A designed minibinder for a HicA family toxin

An exposed strand leucine lay at the heart of this site on a bacterial HicA family toxin, from a type II toxin-antitoxin system. Around it were other greasy side chains and loops rich in basic residues. All complexes here were modelled, and all binding outcomes were predicted rather than measured.

Target sequence: MMRSKHPNKELEAAIRYAELHGWTVHMRPRGKTWGILVCPIKEHGNHLKSIHATPGRPENRAREIRRLVDRCKTETP

Starting binder: SAMDSASAIFVNLIKAYAAGRDDRDDIERYIRREAGDNPEVLSILLRMIETNYPRVMADVAAETGGEKEGERELANFLKFLMRVPRALLAEN

This is the structural model for those sequences.
Amino acid sequence: MMRSKHPNKELEAAIRYAELHGWTVHMRPRGKTWGILVCPIKEHGNHLKSIHATPGRPENRAREIRRLVDRCKTETP
Amino acid sequence: SAMDSASAIFVNLIKAYAAGRDDRDDIERYIRREAGDNPEVLSILLRMIETNYPRVMADVAAETGGEKEGERELANFLKFLMRVPRALLAEN
């Protein structure tokens, strides 16, 4: 099933980057948290990253997501 | 493997939380059904929860407004989750 896009374009792009690297998106139907990203790497404890619907600094949040995804790609189990 | 089983349980718990299906009795029954007699799976699951809790608490400390509130809600869920495998391990 196709998920709803995040309303912020930079965050949506970062979320798609995470999905390309195997992260899954679990959307919340209500509340201030838009969804939760879950890392595919079980040896790292399946990192969690909350995605806020209206973040105060969306550029920073998008950068954080990309860095976390990149870090998970290069960490050894 | 026990790692695969623990990870599947953990991801399913996060999925349930995200969907708003986080009734505490239902969660306890689920974990007991899937891993209640398997201390290796319970130990790994507990480590996964314990590893993620400080990550979420760092976000609570760093954020403001609705972002902080959302991260605290998730942190409270993880804090609850830790109690379940701890209790089941104590039974074994």

That leucine was the target's Leu48. Every swap was made in the binder, and each mutant was compared with the template, the best design up to that point.

1. Methionine 48 to threonine, arginine 55 to methionine and glutamate 67 to tyrosine came together. The original residues touched the target's Lys42, His44/His47 and His52/Pro55, respectively. Introducing these swaps was predicted to leave binding about the same, and the template stayed. Thr48 moved to the target's Gly45, Met55 kept only packing on His47, and Tyr67 added a hydrogen-bonded contact with Thr54. Gains and losses may have cancelled.

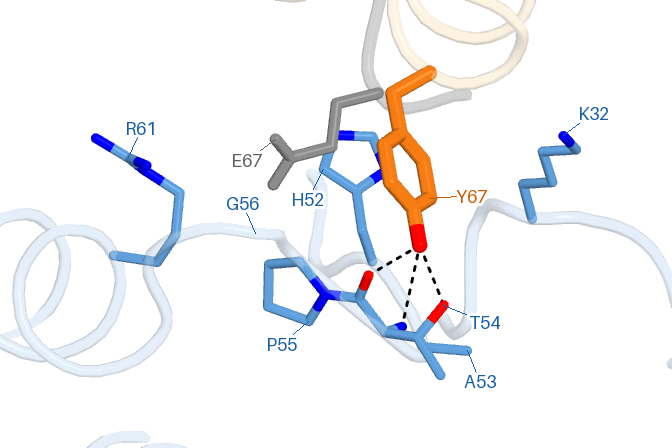
Glutamate 67 to tyrosine near the target's His52, Thr54 and Pro55, with the old side chain gray, the new one orange and target residues blue. In every panel, a dashed line is a polar contact in that particular model; the text goes by what most predictions agree on, which may be fewer bonds.

2. Glycine 20 to isoleucine altered a loop residue with no steady target contact. This mutant was flagged as probably far looser than the template and was dropped. It had no reliable modelled placement, so contacts could not explain the result. A branched residue may have strained the loop in this particular sequence.

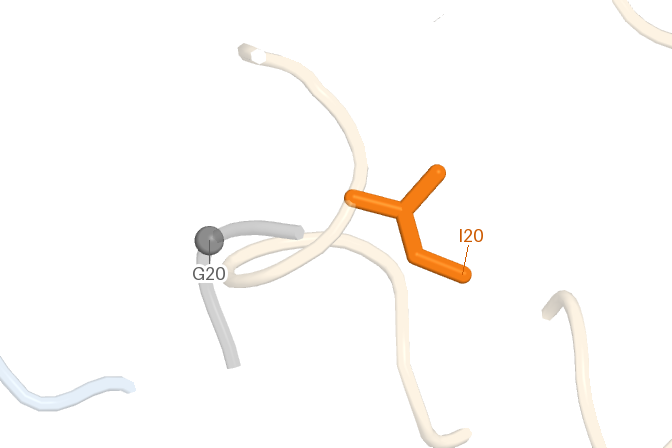
Glycine 20 to isoleucine, overlaid on the template's pose, with no target residue near enough to draw.

3. Tyrosine 17 to leucine, glutamate 67 to arginine and glutamate 73 to valine were combined. Tyr17 had rested on the target's Arg28 and Ile36, Glu67 on His52 and Pro55, and Glu73 had paired with Arg28. Modelling suggested that the trio greatly hindered recognition, and it was discarded. No convincing complex emerged. Altering both partners of Arg28 while adding positive charge near a basic surface was plausibly costly, though no swap was isolated.

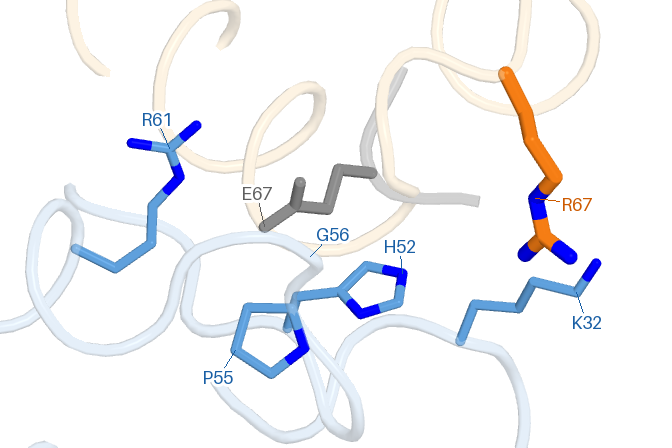
Glutamate 67 to arginine, overlaid on the template's pose, near the target's Lys32, His52 and Arg61.

4. Arginine 55 to glutamine replaced a residue that hydrogen-bonded to the target's His47 and His44 backbone. Introducing glutamine left predicted binding essentially intact, and the template was kept. Gln55 only grazed the target's Leu48 and Lys49. As in mutant 1, the arginine's bonds seemed dispensable, perhaps because water competes well at an interface's edge.

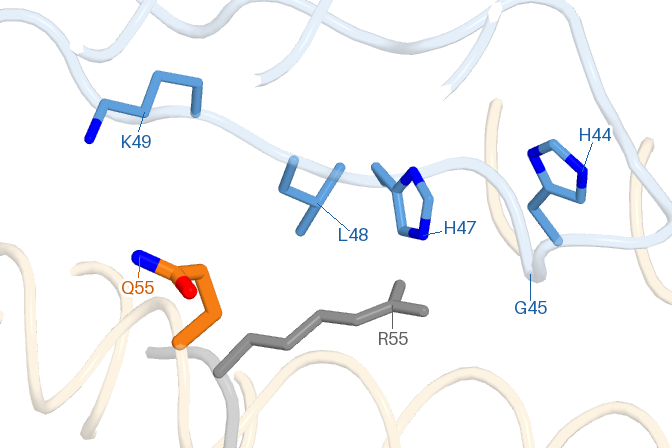
Arginine 55 to glutamine beside the target's His44, His47, Leu48 and Lys49.

5. Asparagine 52 to glutamate accompanied glutamate 67 to tyrosine and glutamate 69 to glutamine. Asn52 had hydrogen-bonded to the target's backbone at Gly45, Asn46 and Leu48, Glu67 had touched His52 and Pro55, and Glu69 had paired with Lys32. The mutant was flagged as probably far looser and set aside. Its position on the target was unresolved. Since mutant 1 had tolerated Tyr67 and loss of the Lys32 salt bridge, suspicion fell on Glu52, whose carboxylate cannot donate hydrogen bonds.

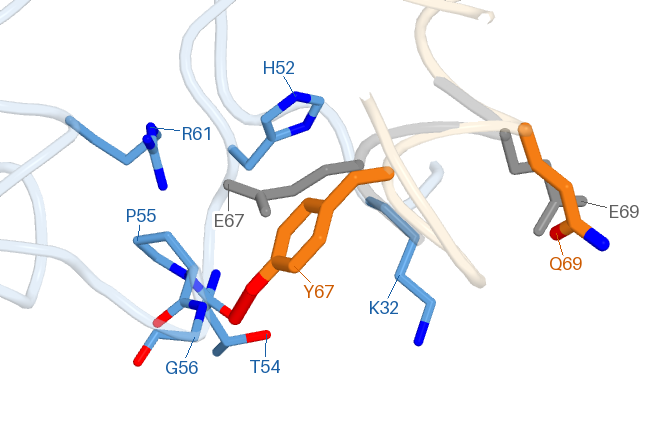
Glutamate 67 to tyrosine and glutamate 69 to glutamine near the target's Lys32, His52 and Pro55.

6. Isoleucine 14 to arginine changed a residue nestled against the target's Ile36, Val38 and Leu48. Modelling suggested that it severely hindered recognition, so it went no further. No dependable pose was found, probably because a long, charged side chain could not be buried in that hydrophobic patch.

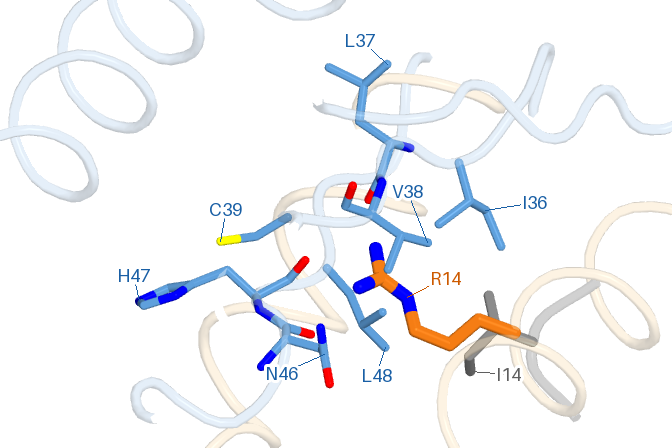
Isoleucine 14 to arginine, overlaid on the template's pose, facing the target's Ile36, Val38 and Leu48.

7. Asparagine 52 to serine changed, on its own, the residue bonded to the target's backbone at Gly45, Asn46 and Leu48. Introducing serine lowered predicted binding sharply, and asparagine stayed. Ser52 still touched Leu48 but made none of those bonds. Asparagine's reach and its amide, both donor and acceptor, apparently suited this loop.

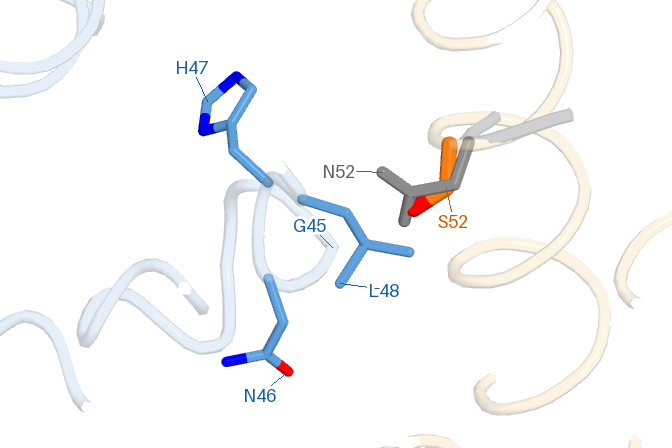
Asparagine 52 to serine beside the target's Gly45, Asn46 and Leu48.

8. Methionine 48 to phenylalanine replaced a side chain lying on the target's Lys42. It was flagged as probably indistinguishable from the template and was not adopted. Phe48 kept that contact and also reached the target's Gly45. With threonine tolerated in mutant 1, this position seemed undemanding about size.

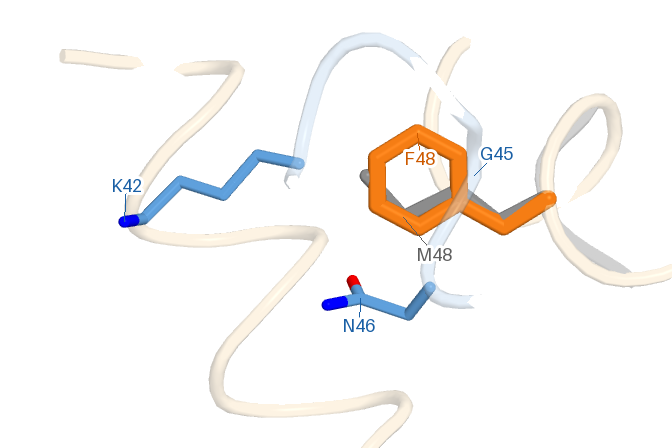
Methionine 48 to phenylalanine near the target's Lys42 and Gly45.

9. Lysine 15 to alanine, glutamate 63 to glutamine and alanine 87 to arginine came together. Lys15 had leaned on the target's His26, Glu63 had brushed Arg61, and Ala87 had no steady contact. Modelling suggested enhanced recognition, and this mutant became the template. Ala15 still touched His26, Gln63 skimmed His52 and Arg61, and Arg87 found no partner. These contacts did not explain the gain, and no single swap could be credited.

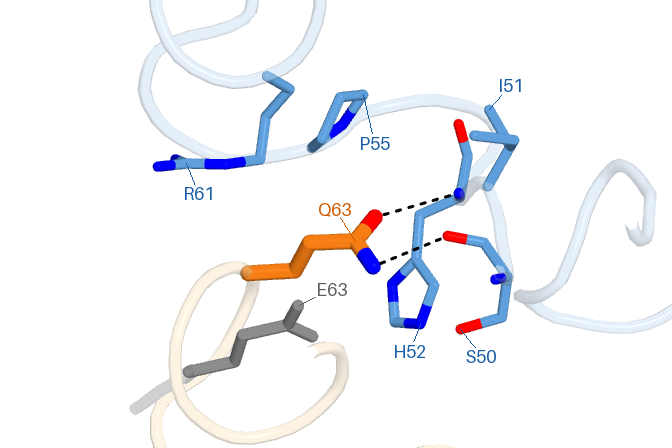
Glutamate 63 to glutamine near the target's His52 and Arg61.

10. Leucine 74 to tyrosine enlarged a residue packed on the target's Ile36. Introducing the ring was predicted to lower binding greatly, and leucine was retained. Tyr74 touched the target's Ile36, Leu48 and Ser50. Its wider reach probably reflected crowding, or a hydroxyl forced into greasy surroundings.

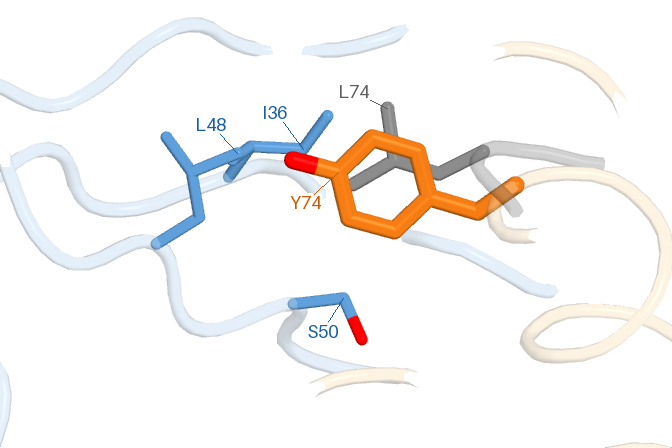
Leucine 74 to tyrosine against the target's Ile36, Leu48 and Ser50.

11. Alanine 62 to asparagine joined glutamate 71 to leucine and leucine 78 to tyrosine. Ala62 had no steady partner, Glu71 barely reached the target's His52 in this template, and Leu78 sat on Leu48. The combination was flagged as probably far looser and was abandoned. Asn62 made no lasting contact, Leu71 grazed the target's Ser50, and Tyr78 remained on Leu48. Crowding by another tyrosine was a plausible but untested cause.

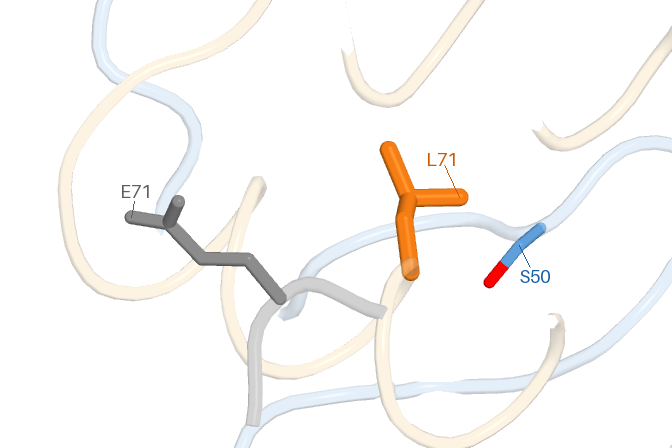
Glutamate 71 to leucine near the target's Ser50, with the old binder overlaid on the new pose.

12. Alanine 62 to glutamate put a charge where there had been no steady contact. Modelling suggested little effect on recognition, and the template stood. Glu62 lay near the target's like-charged Glu64, but was perhaps exposed enough for water to screen the repulsion.

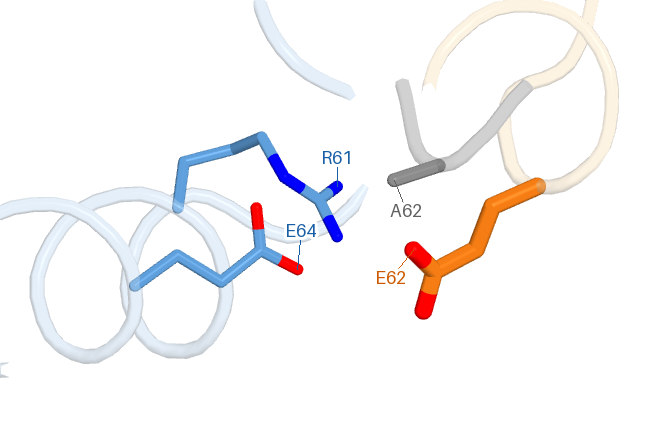
Alanine 62 to glutamate near the target's Arg61 and Glu64.

13. Glutamate 71 to asparagine shortened and neutralized a residue that had just brushed the target's His52. Introducing it raised predicted binding, and the mutant became the template. Asn71 scarcely touched the target's Ser50, but the binder's Ile14 regained packing on Val38 and its Glu67 settled against Arg61. The benefit may have been indirect, through a slightly different seating of the helices.

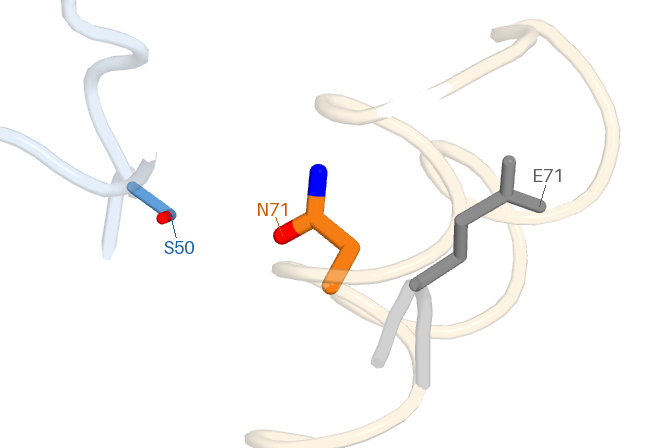
Glutamate 71 to asparagine near the target's Ser50, with the old binder overlaid on the new pose.

14. Serine 7 to histidine replaced a small residue that touched the target's Lys42 and hydrogen-bonded to Asn46. It was flagged as probably looser, and serine stayed. His7 kept both interactions, but the binder lost Asp4's packing on Lys42 and Ala18's backbone bond to Arg28. The larger ring may have nudged the first helix outward.

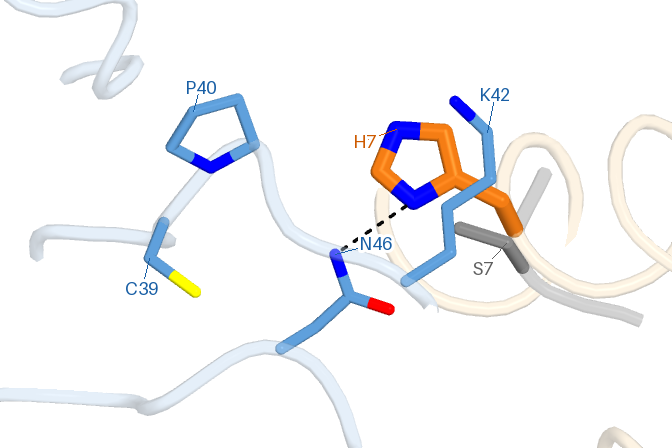
Serine 7 to histidine beside the target's Lys42 and Asn46.

15. Aspartate 4 to tryptophan, alanine 18 to leucine and glutamate 67 to phenylalanine were combined. Asp4 and Glu67 had formed salt bridges with the target's Lys42 and Arg61, while Ala18 lay against His26. Modelling suggested badly hindered recognition, and the mutant was dropped. No trustworthy complex formed. Lost charge pairs, added bulk or both could have been responsible.

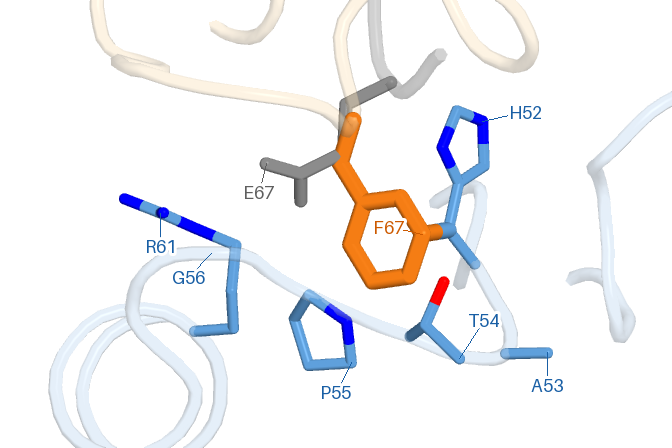
Glutamate 67 to phenylalanine near the target's His52, Pro55 and Arg61.

16. Glycine 20 to isoleucine, the swap from mutant 2, was made in the current template, where the glycine still lacked a steady contact. Introducing it now raised predicted binding, and it was kept. Ile20 packed along the target's Arg28, Pro29 and Arg30, whose proline ring and arginine stems offer nonpolar surface. The swaps adopted in between presumably let the loop sit differently, though which of them mattered was unknown.

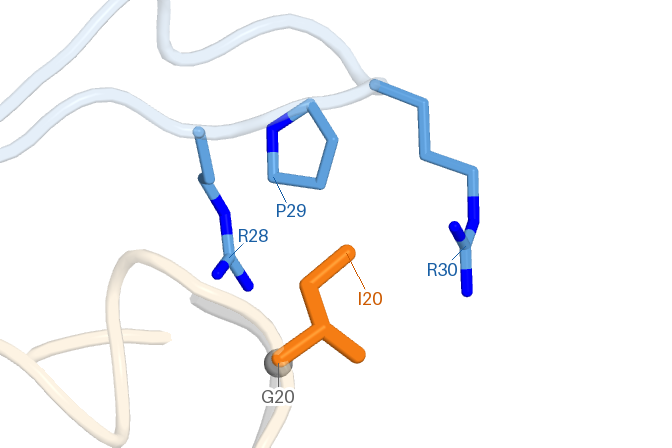
Glycine 20 to isoleucine against the target's Arg28, Pro29 and Arg30.

Mutant 16 was the best design, predicted to bind far better than the start. It carried lysine 15 to alanine, glycine 20 to isoleucine, glutamate 63 to glutamine, glutamate 71 to asparagine and alanine 87 to arginine.

Final binder: SAMDSASAIFVNLIAAYAAIRDDRDDIERYIRREAGDNPEVLSILLRMIETNYPRVMADVAAQTGGEKEGNRELANFLKFLMRVPRRLLAEN

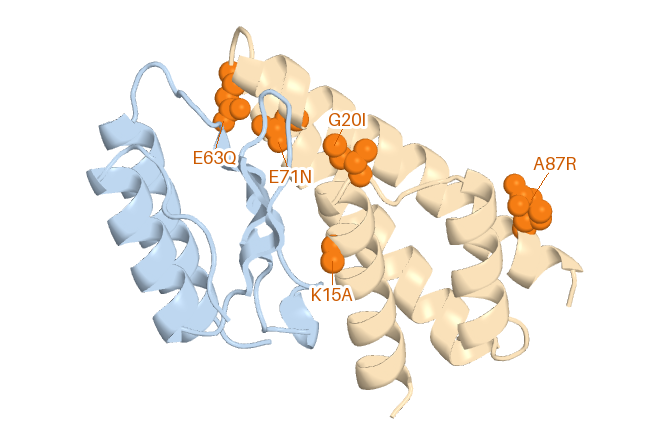
The whole final complex, with the target pale blue, the binder pale orange and side chains differing from the start as orange spheres.

The predictions favored covering the target's Ile36, Val38 and Leu48 with snug hydrophobic side chains, here the binder's Phe10, Ile14, Leu74 and Leu78. They also favored asparagine at binder position 52 to grip the target's backbone, a small residue at 7, and asparagine over glutamate at 71. Isoleucine at 20 helped against the target's Arg28 loop, but only in the later background.

Every improved design retained Tyr17 and the acidic Asp4, Glu67 and Glu73 facing the target's basic rim, although their individual worth was untested. Binder positions 48, 55 and 62 appeared forgiving. The predictions argued against charge at 14, tyrosine at 74, histidine at 7 and losing the amide at 52.